Designing a minibinder for a Coprothermobacter Asp23/Gls24 family protein

The target is an Asp23/Gls24 family envelope stress response protein from Coprothermobacter, or possibly one domain of it.

Target sequence: MKIRIKAKAIAQYLSKVIKSCYGITSVPKSSLKDYASGLVGLYAYDEGVLVRIKDNVVYATVHVVVDPLSPIAAIVKNLRESLDYAFKKLLIKDYEVDVKIHVAKERA

Starting binder sequence: SEEEIEEKVEKLAEKAEELYDKNKEEYIGISEILLNEDEDEDEDEDGEWYTYNVGNDFREEYEGMSDREIFLKIFRHLLRIFLQ

The predicted pose of the binder on its target:
């Protein structure tokens, strides 16, 4: 007997994790102007988490928006640590995470 | 609250126990149990699945427990994560 979970459920969980990380900003998508503001690739739920699974290995691509005046390196380090812990909580041992950082712009 | 989450976990785990004991399924899905509660869109592609091979992956951590006990422990753990 085996347990299984959908890639979509993993993506939803990771989206919740990144929302709780300090310094992570998401911009609601409402127009092409908002797209130019930095939330490229977040169509499904505005958080930009894409999960693929191949040979029972989880490949997660995470898109986040950060303020240009924030301590971006520290934010990214904390984000990566939070994602590693998230996979540990899910009892998933075989995973890879690719983090894409977008810097928020004030103007379109 | 923690009490509300635990009540939901036990209710959903009861369904998993029934499916396990019937032994008609090779897989029991967390996402499927949770989606019936919250999701109304159904033609989502069944995408990819991550599979936990409970008997192989967790036996060392839970030495002395039966396969059934390990399965239910892992299933409850995952339910708690997704219900928070």

All structures and outcomes here are computed predictions, and none is an experimental measurement.

1. The starting binder is the first incumbent, or best design so far. Its helical residues V54 and I81 touch the target, V54 at I3 and I81 at Y13, K89 and L90. Would V54P with I81V be expected to raise or lower binding? Result: Raise it, most likely, and this design becomes the incumbent. Both new residues keep the old partners, and binder N53 and F71 now reach target K2. Proline may steady the start of its helix, but neither substitution can be credited separately.

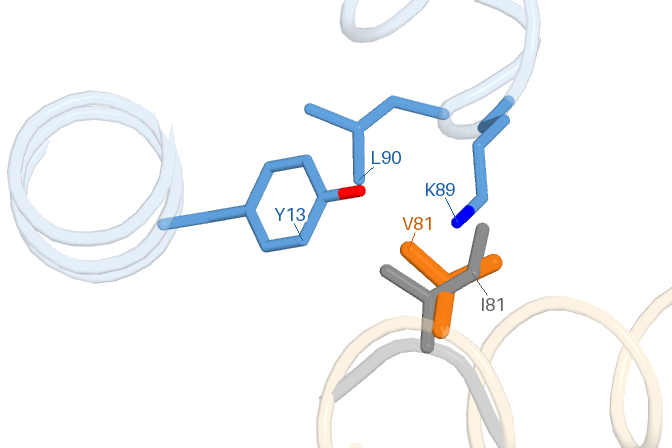
I81V beside target Y13, K89 and L90, with the old side chain gray, the new one orange and target residues blue. Each close-up shows one of several predicted models, with close polar atoms joined by dashes; the text counts only contacts that most of the models share.

2. Binder Y20 and strand residue I28 rest against target M1, which E25 only grazes. Y50, in the second strand, contacts target N56, V58 and I92 and hydrogen-bonds to the K93 backbone. If we introduce Y20R, E25D, I28F and Y50L, should we expect improvement? Result: No, expect a decline. L50 adds target I10 and I53 but cannot make the K93 bond, and F28 loses M1. Either loss could contribute.

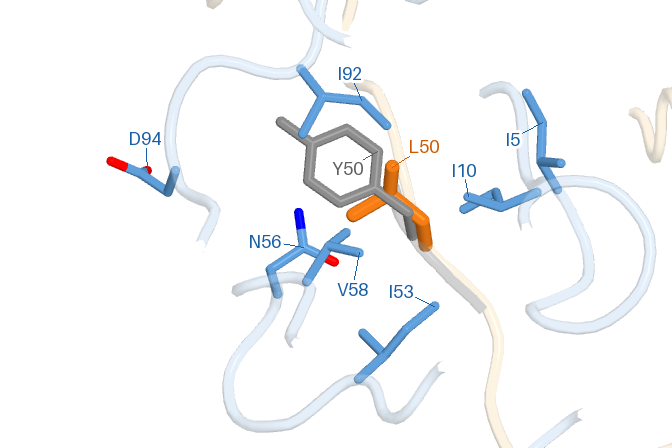
Y50L among target I5, I10, I53, N56, V58, I92 and D94.

3. Binder I28 and Y52 pair with the target's first strand, and Y52 also touches target L91. Loop residue E48 forms a salt bridge with target R52, while helical H77 hydrogen-bonds to the target's K89 backbone. In what direction, if any, would I28Q, E48L, Y52K and H77Y move predicted binding? Result: Sharply downward. No reliable pose emerges, so the new contacts are unknown. A charged lysine beside the nonpolar L91 is one plausible cause.

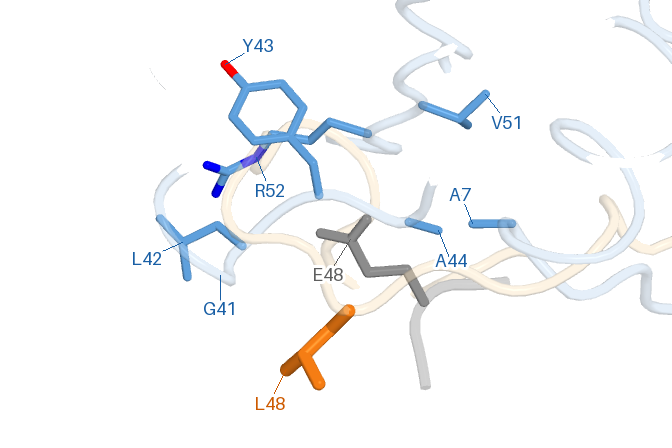
E48L, laid onto the earlier design's pose, near target A7, L42, V51 and R52.

4. Binder Y27 lies against target K2 and R4. Y50 pairs its backbone with target I5 and sets its ring against N56, V58 and I92. Predict the direction in which Y27H with Y50D shifts affinity. Result: Downward; predicted affinity drops steeply. H27 keeps its partners, but the second strand slips, pairing D50 with target A7 and binder Y52 with target I5. The largely nonpolar site that held the ring probably cannot accommodate a charge.

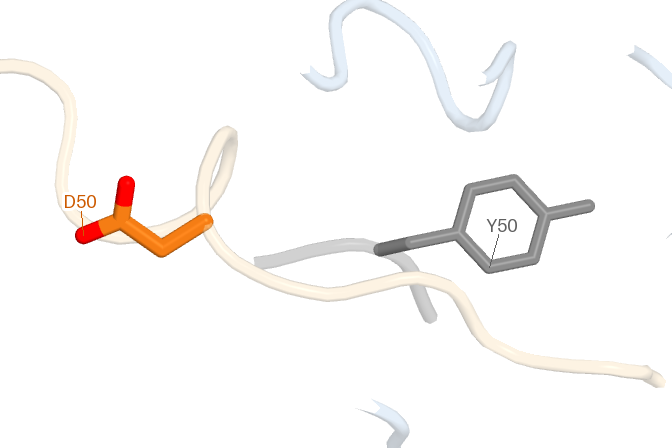
Y50D, with the old binder laid onto the new pose and no target residue close enough to draw.

5. Binder Y20 touches target M1, and Y27 touches target K2 and R4. From the last helix, F71 covers target M1, K2 and I3, and I74 meets I3. Could Y20F, Y27N, F71Y and I74W cost the binder some of its grip? Result: Yes, the modelled grip loosens greatly. Y71 loses K2, W74 trades I3 for target L91, and binder I28 loses M1. Larger side chains may crowd the packing around I3, though no substitution is isolated.

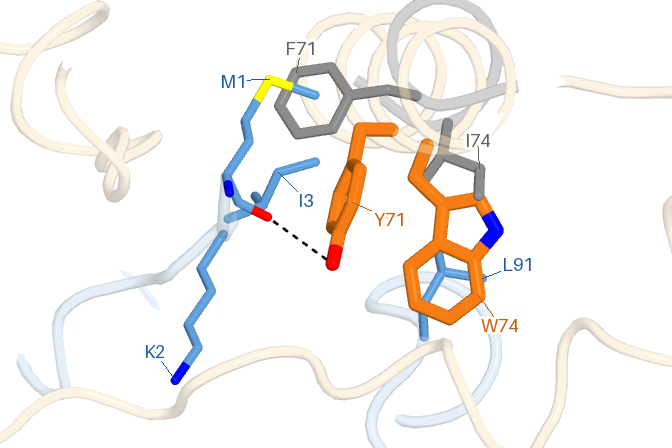
F71Y and I74W near target M1, K2, I3 and L91.

6. Binder E25, in a loop, brushes target M1, and helical S31 touches target K6. What is the expected affinity change for E25I with S31L? Result: None to speak of, so the incumbent stays. I25 remains peripheral, L31 adds target A9, and binder E32 moves its salt bridge from target R4 to K6. Extra nonpolar surface here seems to offer little.

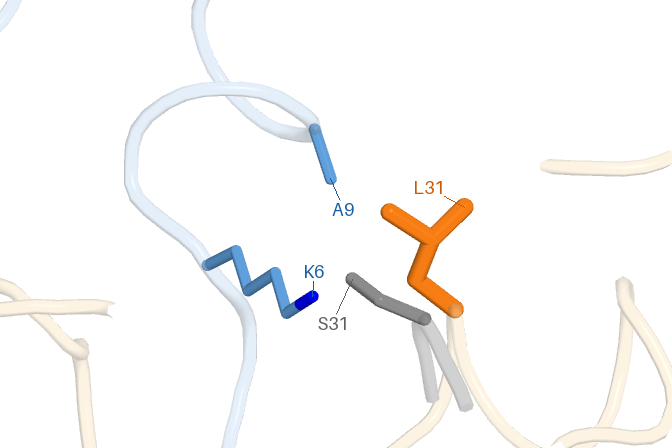
S31L beside target K6 and A9.

7. Binder P54 starts the third helix and rests on target I3. Relative to the incumbent, would P54E be expected to raise or lower binding? Result: Lower it, most likely. E54 leaves I3 for target K2 without forming a salt bridge, and binder N53 and F71 lose K2. A compact nonpolar residue, such as proline or the original valine, apparently suits I3 better.

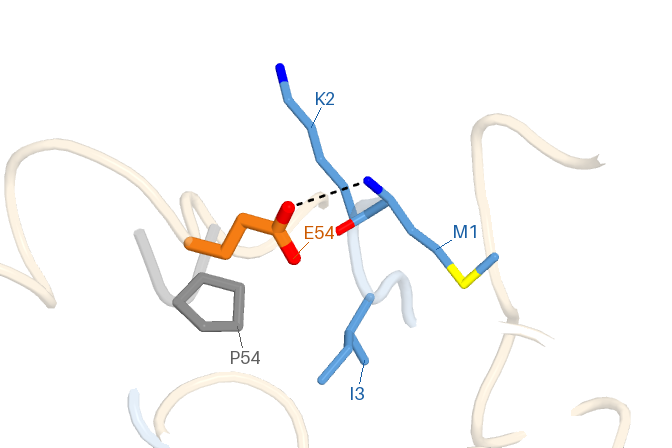
P54E near target M1, K2 and I3.

8. Binder Y27 touches target K2 and R4, E32 forms a salt bridge with R4, E45 has no lasting contact, and Y52 leans on target L91. If we introduce Y27M, E32I, E45L and Y52F, should we expect improvement? Result: No, expect no meaningful change. M27 keeps its partners, I32 loses the bridge, L45 grazes target K6, and F52 adds target I3. The bridge and the hydroxyl at 52 look dispensable, unless gains mask their loss.

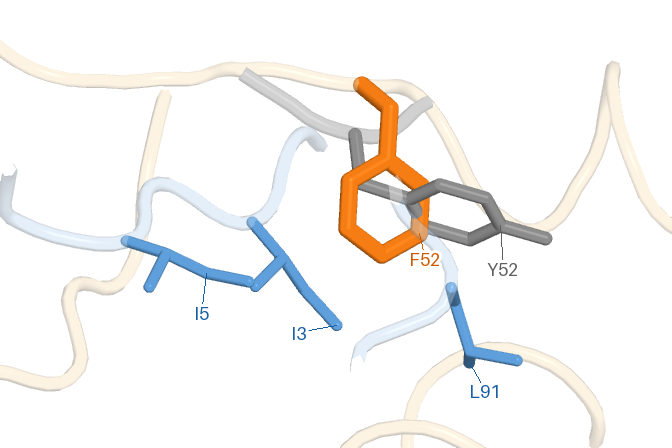
Y52F beside target I3, I5 and L91.

9. Binder E26 bonds to target K2 through its backbone. E48 hydrogen-bonds to target A7 and I53 and forms a salt bridge with R52. In what direction, if any, would E26K with E48D move predicted binding? Result: No direction; it stays about level. K26 keeps the backbone bond despite the reversed charge. The shorter D48 holds A7 and I53 but loses R52, suggesting that this bridge matters little.

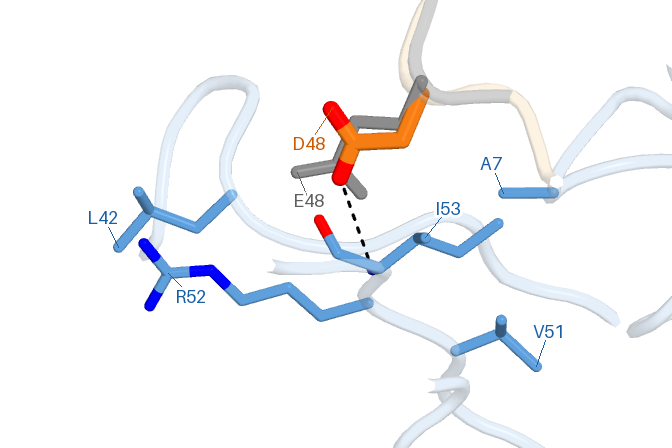
E48D near target A7, L42, V51, R52 and I53.

10. Binder Y52, in the second strand, pairs its backbone with target I3 and rests its side chain on target L91. Predict the direction in which Y52I shifts affinity. Result: Upward; affinity likely rises, and this design becomes the incumbent. I52 keeps both interactions, and binder L78 now reaches target I5. Isoleucine favors strands, and its smaller, nonpolar side chain may let neighbors settle closer.

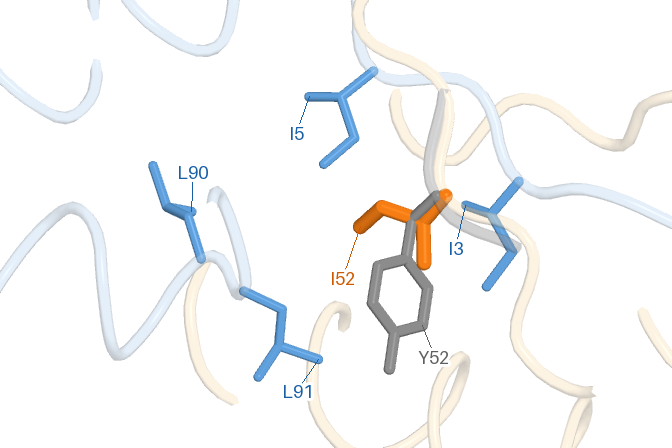
Y52I beside target I3, I5, L90 and L91.

11. Binder I52 now holds that strand position, bonded to target I3 and touching L91. Could I52D cost the binder some of its grip? Result: Yes, the modelled grip loosens drastically. The pose shifts, and D52 abandons both partners for a salt bridge with target K2. Binder E26 and E48 lose their backbone bonds to target K2 and A7. Burying a charge beside L91 is probably too costly.

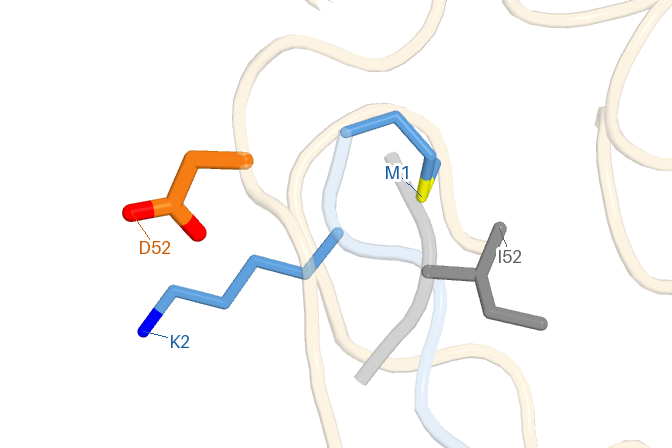
I52D near target M1 and K2, with the old binder laid onto the new pose.

12. Binder Y20 touches target M1, helical I30 touches target I3, and E48 contacts target A7, R52 and I53. L78, in the last helix, nestles among target I3, I5, L90 and L91. What is the expected affinity change for Y20W, I30M, E48P and L78F? Result: A large decrease. Most partners remain, although P48 loses R52 and its bond to I53, and binder F82 loses target I5 and A9. Crowding or a stiffened loop may contribute, but the contacts do not explain the size of the drop.

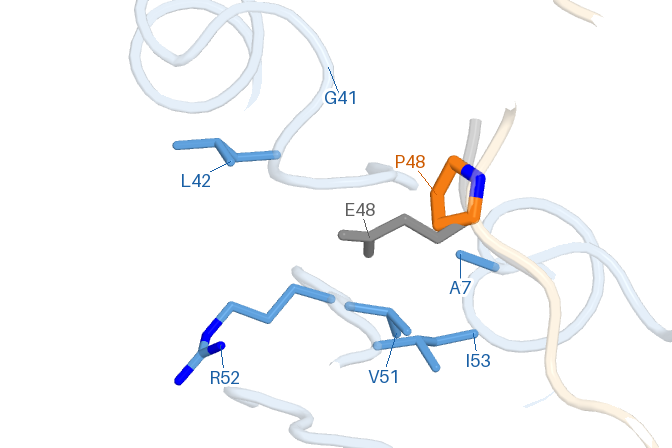
E48P near target A7, G41, L42, V51, R52 and I53.

13. Binder S31 touches target K6, D44 has no lasting contact, E48 reaches target R52 and I53, and I52 meets target L91. Would S31L, D44Q, E48V and I52A be expected to raise or lower binding? Result: Lower it, most likely. L31 adds target A9 and Q44 stays free, while V48 and A52 keep only their backbone bonds. Binder L78 also loses L91, and Y50 its bond to target K93. Alanine may be too small to cover L91, though the blame could be shared.

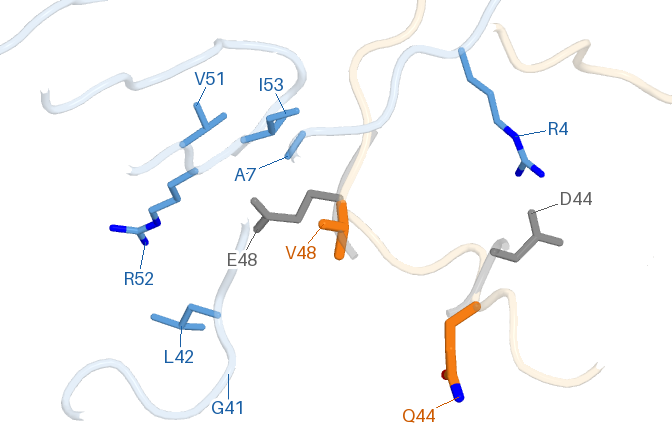
E48V and D44Q near target R4, A7, L42, R52 and I53.

14. Binder I30 touches target I3, and E48 contacts target A7, R52 and I53. Strand residue W49 lies across target R4, I5 and K6, and helical F58 meets target L91. If we introduce I30V, E48G, W49Y and F58Y, should we expect improvement? Result: Yes, improvement is expected, and this design becomes the incumbent. V30 and G48 keep only backbone bonds, to R4 and A7 respectively. Y49 retains R4 and K6, and Y58 just brushes target L91 and K93. Binder G47 gains a backbone bond to I53, perhaps because glycine at 48 frees the loop, but no substitution is tested alone.

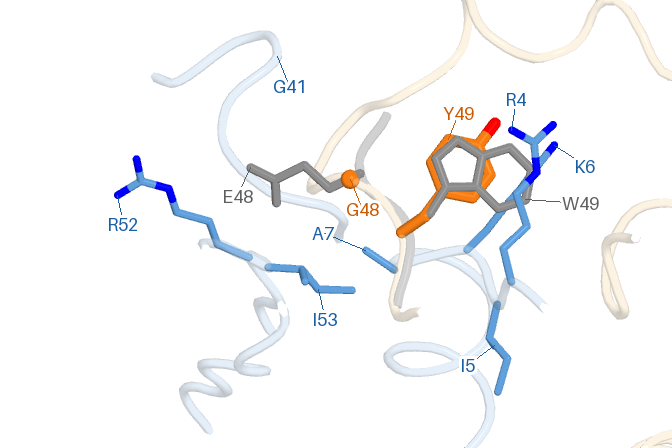
E48G and W49Y near target R4, I5, K6, A7, R52 and I53.

15. Binder Y50 still pairs with target I5, contacts N56, V58 and I92, and hydrogen-bonds to the K93 backbone. In what direction, if any, would Y50V move predicted binding? Result: Steeply downward. V50 keeps those partners except K93, and binder F71 loses target M1 and K2. Tyrosine probably both fills the site and anchors it through its hydroxyl, a combination that valine, leucine and aspartate all lack.

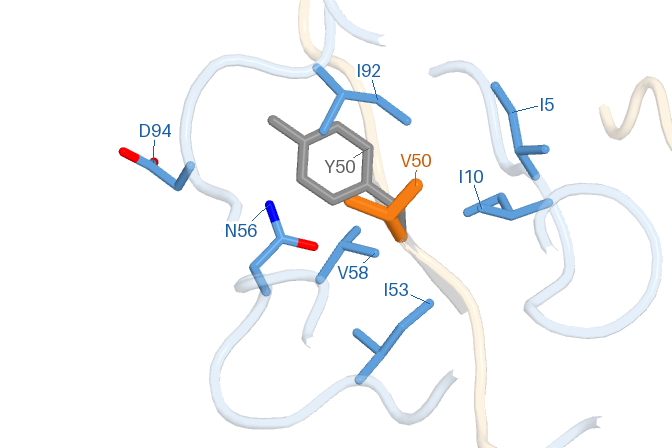
Y50V among target I5, I10, I53, N56, V58, I92 and D94.

16. Binder E45, in the acidic loop, only skims target G41. Predict the direction in which E45T shifts affinity. Result: Neither direction; affinity is likely about unchanged. T45 makes no persistent contact, which fits a position at the fringe of the interface.

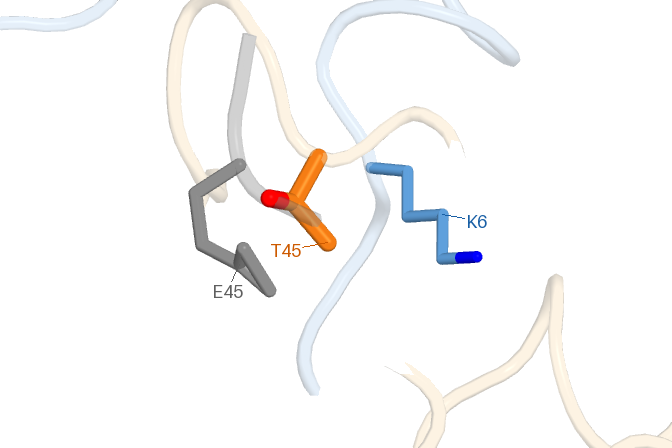
E45T near target K6.

17. Binder D44, in the same loop, grazes target K6, while helical I74 touches target I3 and L91. Could D44E with I74L cost the binder some of its grip? Result: No, the modelled grip stays much as before. E44 has no lasting contact, L74 keeps L91 but loses I3, and binder Y58 settles against target K93. Both substitutions conserve their chemistry, which may explain the tolerance.

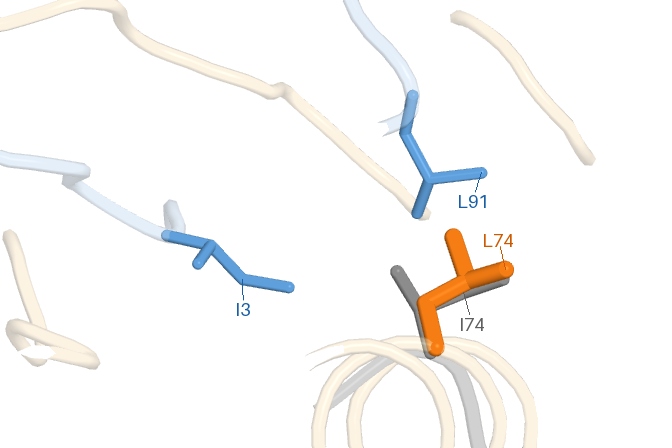
I74L beside target I3 and L91.

The best overall is design 14, which carries I30V, E48G, W49Y, Y52I, V54P, F58Y and I81V. It is predicted to bind far better than the starting binder, with a confidently modelled interface.

Final binder sequence: SEEEIEEKVEKLAEKAEELYDKNKEEYIGVSEILLNEDEDEDEDEDGGYYTINPGNDYREEYEGMSDREIFLKIFRHLLRVFLQ

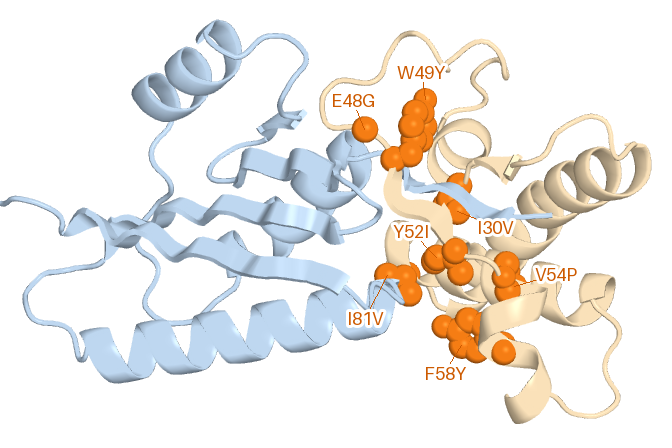
The final complex, with the target pale blue, the binder pale orange and side chains that differ from the start as orange spheres.

The predictions favor a binder that flanks the target's first strand, K2 to K6, with backbone hydrogen bonds from positions 26, 28 and 30 on one side and 50 and 52 on the other. The clearest side-chain preferences are tyrosine at 50, reaching target V58, I92 and the K93 backbone, and isoleucine at 52, against target L91. A compact nonpolar residue, notably proline, is favored at 54, beside target I3. Binder F71, I74, F75, L78, V81 and F82 complete a nonpolar cover over target I3, I5, L90 and L91.

Glycine at 48 and tyrosine at 49 are favored only as part of a group. Positions 25, 44 and 45 appear tolerant, and salt bridges to target R4 and R52 seem optional. The predictions argue against charges at 50, 52 or 54 and against shrinking Y50. More tentatively, they disfavor alanine at 52 and bulkier rings at 71, 74 or 78.